Interviewer: How does an antibody grip a small, mostly helical site where positive and negative charges sit close to greasy side chains? The target is a response regulator transcription factor from an unclassified Streptomyces, possibly just one domain of it.

The target sequence is: MDLENGGSGQGGEQFVSMLTPRERQVLNGIKEGYSNRMVGRVLGISECTVKVHLHSIFIKLGATSRTEAVVAGIRSGCISLH

The starting antibody Fv is: VH: EVKLVESGGGLVKPGGSLKLSCAASGFTFSDYSMSWVRQTPEKRLEWVVSIDTDGNTYYLDSVKGRFTVSRDNARNILYLQMTSLRSEDTAMYFCAREPDYDPDDPDDDAVWGAGTSVTVSS VL: DVLMTQTPLSLPVSLGDQASISCRSSQTLVTEYGHVYLDWFLQKPGQSPKLLIYKGSNRASGVPDRFSGSGSGTDFTLKISRVEAEDLGVYYCFQSVTPFLTFGGGTKLEIK

The predicted pose of the binder on its target:
């Protein structure tokens, strides 16, 4: 997980994302104002599974709140404002 | 075996109060959103309240401000505190575990108790 | 609020008949990721409601394959290919796509 090395890659390697695709989906649901219950409903996963992803998101983004995580995710390009 | 057992129903006069309990067993209670659902004498099903695993609560408009849902995750009990009861609150009240739709256990869906009867009458 | 309109309200049948029950919602019950949150419950006389079909078309454990659910978006159907005596009762559709859950008005399946 070395963002500097990931940034140097070309071709089929994307920028190394701090977040997995599922974690981005979870964070995007949080951005839309959904509860964990409703994020799980949208994504077809349990409320408990959403919490596991959210815990990982908080660690990866250095966030201590849902709002902070959303802002950090937008700033880093992990999710879009829209 | 998933089991939900309601209690605390009874006959009460309009304006009165009653507290329902639901004892849960056979699953990890704190991992599930829980609801109270009522069936009126006319056999209509009405969702009344939900409480999710983070403690967020959602109420049917007609009970908002009169009913309070709560949960005790240490004792695996769901509660419904009812106040200012009206005749239209007369119903069988069911405790329900909301669907989880876990990909690893597709049979882990909505489960209902047998219900507890509430009658609001002069 | 998501309004759930169930038709018919009463469905008299002879044993062995096919039965069809419709449920329509005031908004889509399908999420942006394609997950369907329309369930069917059966309440037999003297019992609490039991899950029959979940997520539009999936039979709950122990439900015979003569029961089938179909539809998407706002328009859903429950079919029973050959009605048996144990199928009699009241059928309810139910949505859980929003935080405020809603039931249809019920369809009583009864003998002619």
């Amino acid at each position: 997980m070395d963002l500097e090395n990931g940034g140097s890659g070309q071709g089929g390697e994307q920028f190394v994302s701090m977040l997995t695709p599922r974690e981005r989906q979870v964070l995007n649901g949080i951005k839309e104002g959904y509860s964990n219950r409703m994020v799980g409903r949208v994504l077809g996963i349990s409320e408990c599974t959403v919490k596991v992803h959210l815990h990982s998101i908080f660690i990866k983004l250095g966030a201590t709140s849902r709002t902070e995580a959303v802002v950090a995710g937008i700033r880093s390009g992990c999710i879009s404002l829209h | 075996e998933v089991k939900l057992v309601e209690s605390g129903g009874g006959l009460v006069k309009p304006g009165g109060s009653l507290k329902l309990s639901c004892a849960a067993s056979g699953f990890t209670f704190s991992d599930y959103s829980m609801s109270w659902v009522r069936q009126t004498p006319e056999k209509r099903l009405e969702w009344v309240v939900s409480i999710d695993t983070d403690g967020n609560t959602y109420y049917l408009d007609s009970v908002k401000g009169r009913f309070t849902v709560s949960r005790d995750n240490a004792r695996n009990i769901l509660y419904l505190q009812m106040t200012s009861l009206r005749s239209e609150d007369t119903a069988m009240y069911f405790c329900a575990r909301e669907p989880d739709y876990d990909p690893d256990d597709p049979d882990d869906d909505a489960v209902w108790g047998a219900g507890t009867s509430v009658t609001v009458s002069s | 609020d998501v309004l759930m309109t169930q038709t018919p309200l009463s469905l008299p049948v002879s044993l062995g008949d096919q039965a069809s029950i419709s449920c329509r919602s005031s908004q889509t019950l399908v999420t942006e990721y394609g997950h369907v949150y329309l369930d069917w419950f059966l309440q037999k006389p003297g019992q609490s409601p039991k899950l029959l079909i979940y997520k539009g078309s999936n039979r709950a454990s122990g439900v015979p394959d003569r029961f089938s659910g179909s539809g998407s978006g706002t328009d859903f159907t429950l079919k029973i290919s050959r009605v048996e005596a144990e199928d009699l009762g009241v059928y309810y559709c139910f949505q859980s796509v929003t935080p405020f859950l809603t039931f249809g008005g019920g369809t009583k399946l009864e003998i002619k």

Designer: It has to pair those charges while covering the nonpolar surface. Every structure and outcome here is a computed expectation, not a measurement, and real binding may differ. Numbering runs sequentially along each chain. HC and LC mark the antibody's heavy and light chains, and unmarked residues are the target's. Each design is compared with the template, the best design so far.

Interviewer: With LC Y33->R/L101->H, would the complex be more or less stable?

Designer: Far less stable, by prediction. In the template, LC Y33 of CDR-L1 lies against Q25, V42 and L43, while LC L101 of CDR-L3 grazes R37. The variant cannot be placed reliably, so its contacts are unknown and neither change can be singled out.

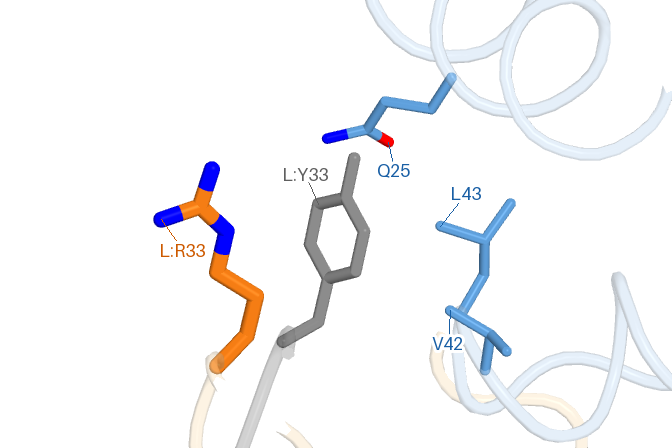
LC Y33->R is overlaid on the earlier pose near Q25, V42 and L43, with the old side chain gray, the new one orange and the target blue. Here and below, any dashes link polar atoms that lie close in one sampled model; the text goes by what most predictions agree on, which may be fewer bonds.

Interviewer: What is the net effect of LC Y37->R?

Designer: A predicted gain, and this becomes the template. The CDR-L1 tyrosine rests on R41 and hydrogen-bonds to its backbone. Arginine keeps the packing, loses that bond and brings like charges together, so local chemistry doesn't explain the gain. LC S96 also loses its backbone bond to R41. The benefit may come from CDR-H3, where HC D102 now meets I45 and HC D100 bonds to the E47 backbone, though close to that residue's negative charge.

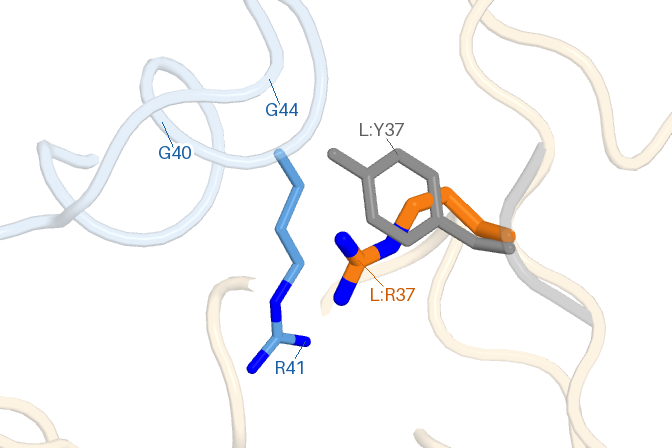
LC Y37->R is shown with G40, R41 and G44.

Interviewer: Could HC D100->T/LC L101->D weaken the interaction?

Designer: Unlikely; the model expects it to strengthen, and both changes enter the template. Threonine stays against S46, giving up the bond to E47 but removing the like-charge encounter. Where leucine only brushes R37 and R41, aspartate forms salt bridges with both. HC Y58 gains a hydrogen bond to S35, HC D102 gains one to T49, and LC S96 recovers its bond to R41. Both changes suit the local charges, but their shares can't be separated here.

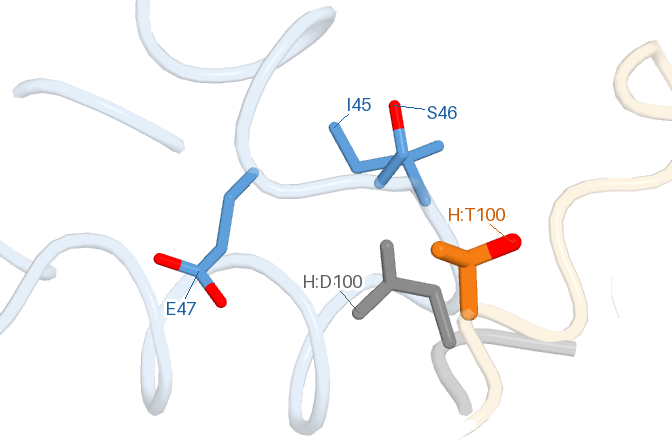
HC D100->T is shown with I45, S46 and E47.

Interviewer: Would LC Y33->F make the complex more or less stable?

Designer: Less stable, in the prediction, so tyrosine stays. Phenylalanine covers the same Q25, V42 and L43. The hydroxyl may suit the polar edge of this patch, but no lost hydrogen bond accounts for the result.

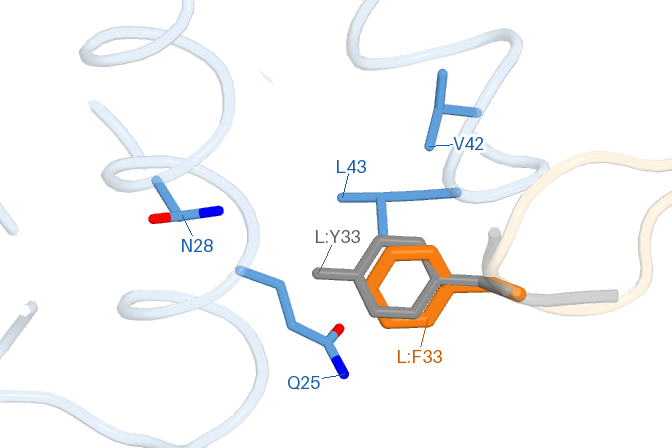
LC Y33->F is shown with Q25, N28, V42 and L43.

Interviewer: What does LC R37->W/T98->M do to binding overall?

Designer: A large loss is predicted. Tryptophan packs on R41, restores the hydrogen bond to its backbone and removes the like charge. Methionine in CDR-L3 keeps threonine's backbone bond to R41. Those contacts look harmless and leave the loss unexplained, though either bulkier side chain might fit poorly.

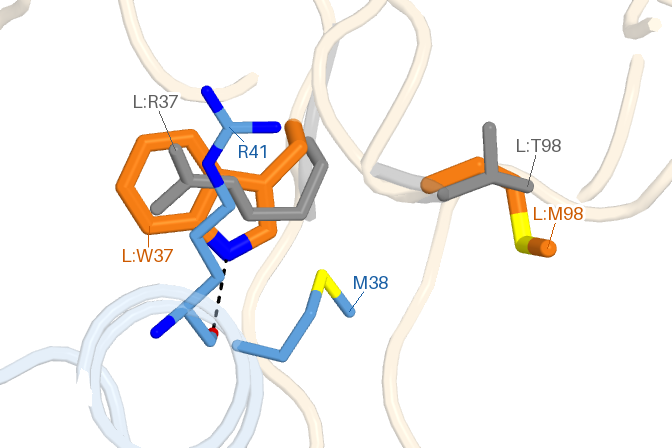
LC R37->W/T98->M is shown with M38 and R41.

Interviewer: Might LC S96->T/P99->D weaken the interaction?

Designer: Probably not; predicted binding stays similar, and the template stands. In CDR-L3, threonine keeps the backbone bond to R41 and adds packing there. Aspartate keeps proline's backbone bond to R37 and its contact with M38, and adds a salt bridge to R37. Perhaps that arginine already has enough acidic partners, or losing proline's rigidity offsets the benefit.

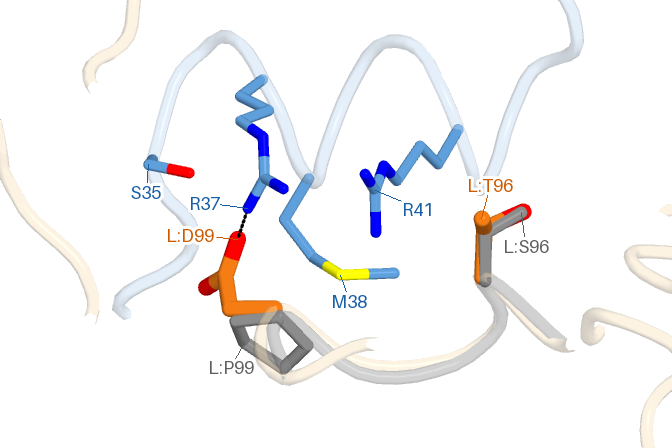
LC S96->T/P99->D is shown with S35, R37, M38 and R41.

Interviewer: Is the complex more or less stable with LC Y33->W?

Designer: The model says less stable. The larger ring still lies on Q25, V42 and L43, and LC E32 even gains packing and a hydrogen bond with the target's Y34. Since phenylalanine also falls short, I infer that tyrosine's combination of size and polarity fits best among these rings.

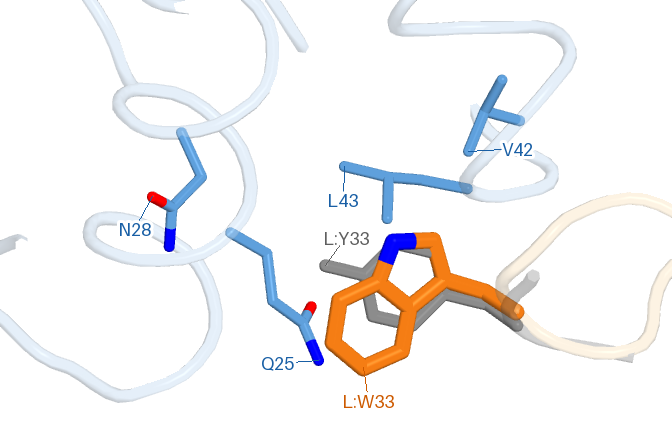
LC Y33->W is shown with Q25, N28, V42 and L43.

Interviewer: What is the net effect of HC D31->N?

Designer: Essentially none is predicted, so it isn't kept. Both side chains rest against C48 from CDR-H1, suggesting that this contact doesn't need a charge.

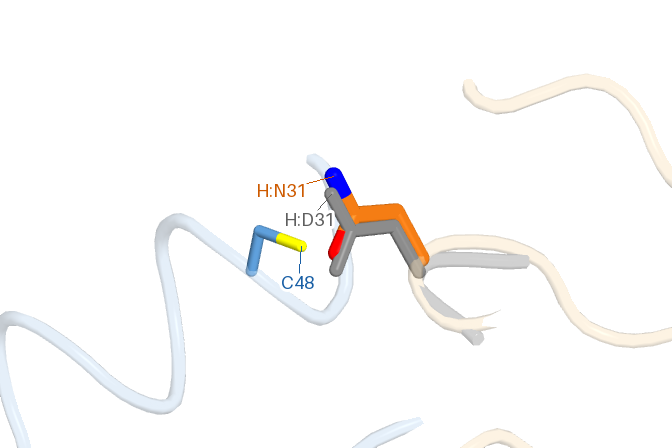
HC D31->N is shown with C48.

Interviewer: Could HC D52->Y weaken binding?

Designer: Yes, severely, in the prediction. This CDR-H2 aspartate packs on R37, near the like charge of E47. Tyrosine removes that charge, but the model finds no dependable arrangement for the complex. The ring may simply be too big for the space.

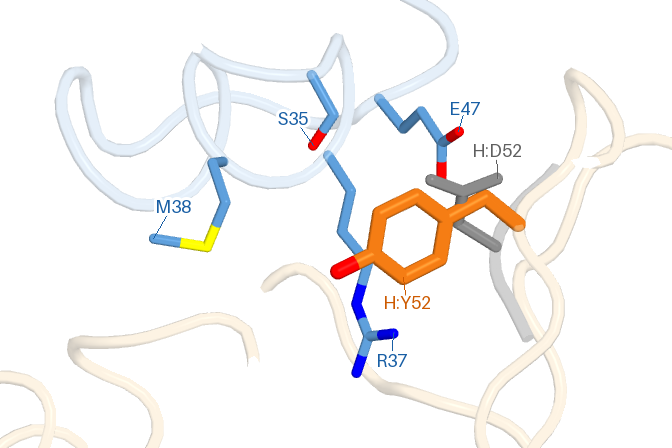
HC D52->Y is shown with S35, R37, M38 and E47.

Interviewer: Would HC Y101->F leave the complex more or less stable?

Designer: About equally stable, as modelled, and the template is unchanged. Either ring in CDR-H3 only skims G44, so the hydroxyl seems to contribute little.

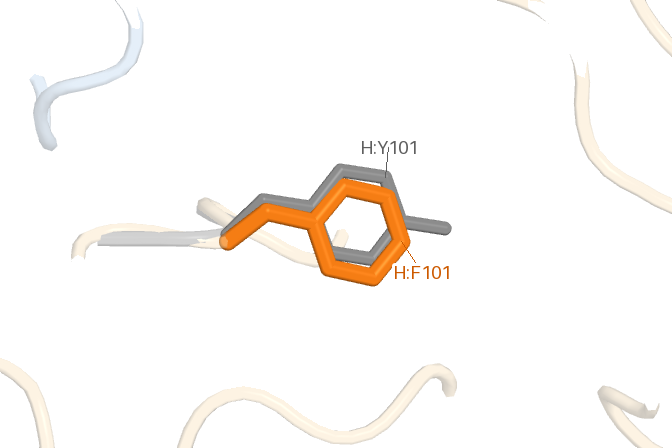
HC Y101->F is shown with no target residue near enough to draw.

Interviewer: On balance, what does HC S33->T do?

Designer: It gives a predicted loss. Threonine retains this CDR-H1 serine's hydrogen bond to E47 and adds packing on R37, but HC E98 now sits near E47. The extra methyl may crowd the site and push those acids together.

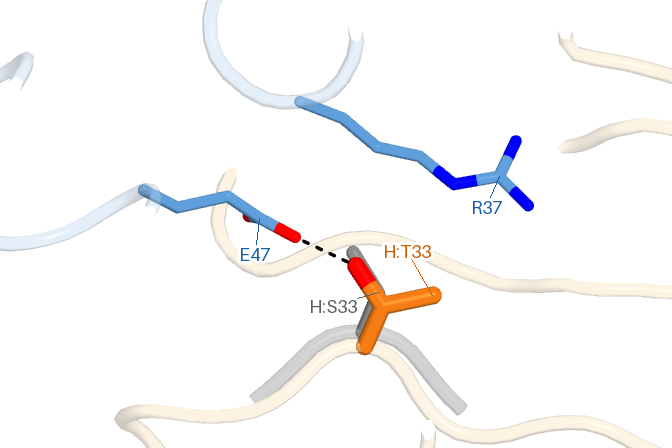
HC S33->T is shown with R37 and E47.

Interviewer: Could HC Y58->S/LC T31->E weaken the interaction?

Designer: Yes, the model expects it to weaken greatly. The CDR-H2 tyrosine bonds to S35 and packs on R37, whereas serine hardly reaches R37. In CDR-L1, glutamate still touches V42 but loses threonine's bond to its backbone. HC D54 is no longer near the charge of E47, yet either lost contact could outweigh that relief.

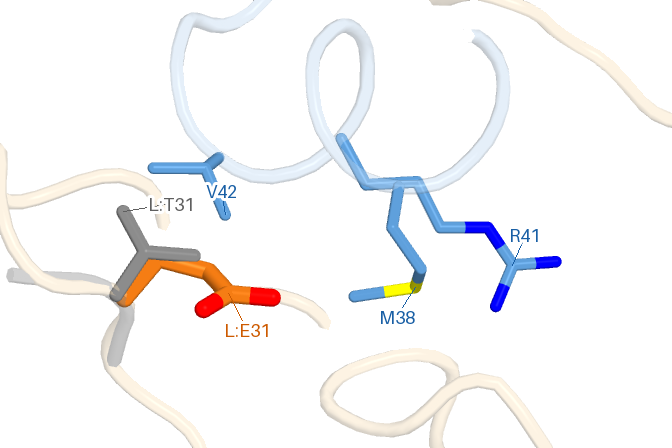
LC T31->E is shown with M38, R41 and V42.

Interviewer: More or less stable with HC Y58->D/E98->M?

Designer: Much less stable, by prediction. Aspartate trades the ring's packing and S35 bond for a salt bridge to R37. Methionine in CDR-H3 makes no lasting contact, forfeiting glutamate's bridges to R37 and R41. LC S96 gains packing on R41 and HC D54 again avoids E47, but the gains apparently cannot cover the combined losses.

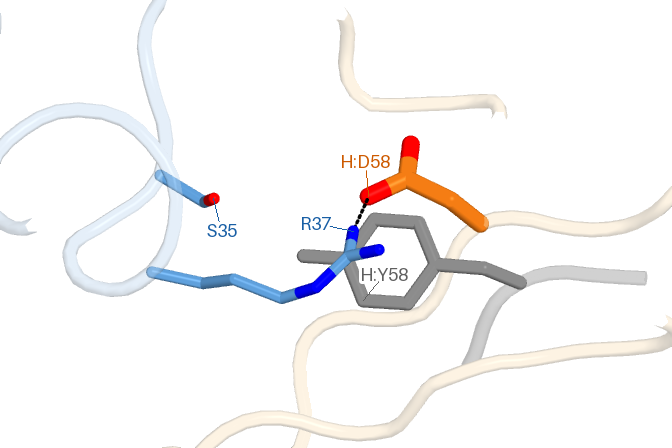
HC Y58->D is shown with S35 and R37.

Interviewer: What is the net effect of HC Y58->G?

Designer: A large predicted loss. Glycine gives up S35 and R37, only grazing M38, and the antibody shifts. HC D52 gains contacts with N36, and HC D54 packs on K51 away from the charge of E47, but HC T100 loses its packing on S46 and HC D102 its packing on I45. This lone change suggests the tyrosine helps anchor the pose, which fits the serine and aspartate designs too.

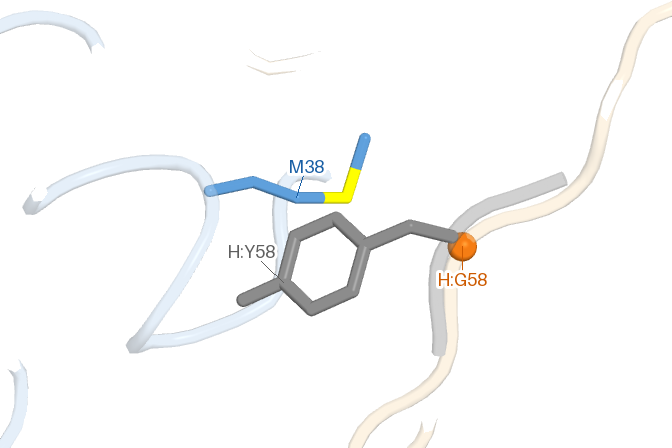
HC Y58->G is shown near M38, with the old binder overlaid on the new pose.

Interviewer: Might LC D101->G weaken the interaction?

Designer: Yes, sharply, according to the model. Both salt bridges, to R37 and R41, disappear, glycine makes no steady contact, and HC S50 loses its hydrogen bond to R37. The aspartate appears to organize the network around these arginines, though glycine may also loosen the loop.

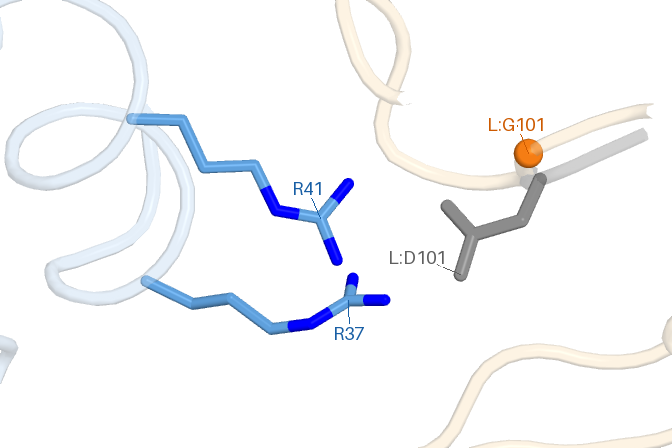
LC D101->G is shown with R37 and R41.

Interviewer: Which design comes out best overall?

Designer: The one carrying HC D100->T/LC Y37->R/LC L101->D. It is predicted to bind far better than the start, with a confidently modelled interface.

Its sequences are: VH: EVKLVESGGGLVKPGGSLKLSCAASGFTFSDYSMSWVRQTPEKRLEWVVSIDTDGNTYYLDSVKGRFTVSRDNARNILYLQMTSLRSEDTAMYFCAREPTYDPDDPDDDAVWGAGTSVTVSS VL: DVLMTQTPLSLPVSLGDQASISCRSSQTLVTEYGHVRLDWFLQKPGQSPKLLIYKGSNRASGVPDRFSGSGSGTDFTLKISRVEAEDLGVYYCFQSVTPFDTFGGGTKLEIK

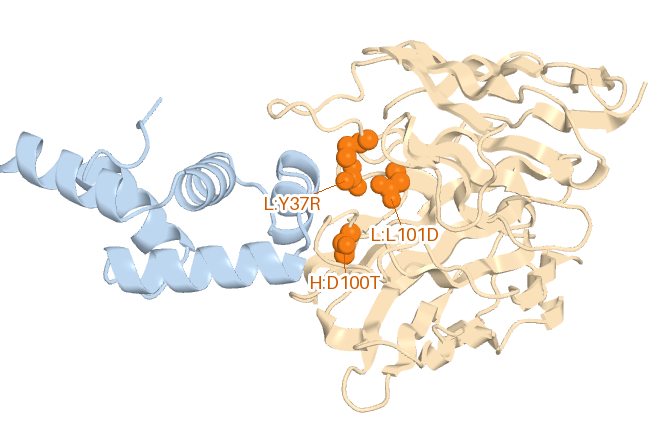
The whole final complex is shown with the target pale blue, the binder pale orange and the side chains that differ from the start as orange spheres.

Interviewer: So what does this target want from a binder?

Designer: The predictions favor acids at LC 101 and HC 98 to pair with R37 and R41, a tyrosine at HC 58 spanning S35 and R37, and another at LC 33 covering Q25, V42 and L43. Near E47 they favor small polar side chains: HC S33, HC D52 and, within a paired change, neutral HC T100. HC T53 and HC D54 hold K51 in the best model, though neither is varied. Arginine is preferred to tyrosine at LC 37 despite the nearby positive charge, while HC 31 and HC 101 tolerate conservative swaps.

The predictions argue against adding bulk at HC 33 or HC 52, replacing either key tyrosine, or stripping acids from the arginine pair. They also show that an extra salt bridge or hydrogen bond need not improve a design.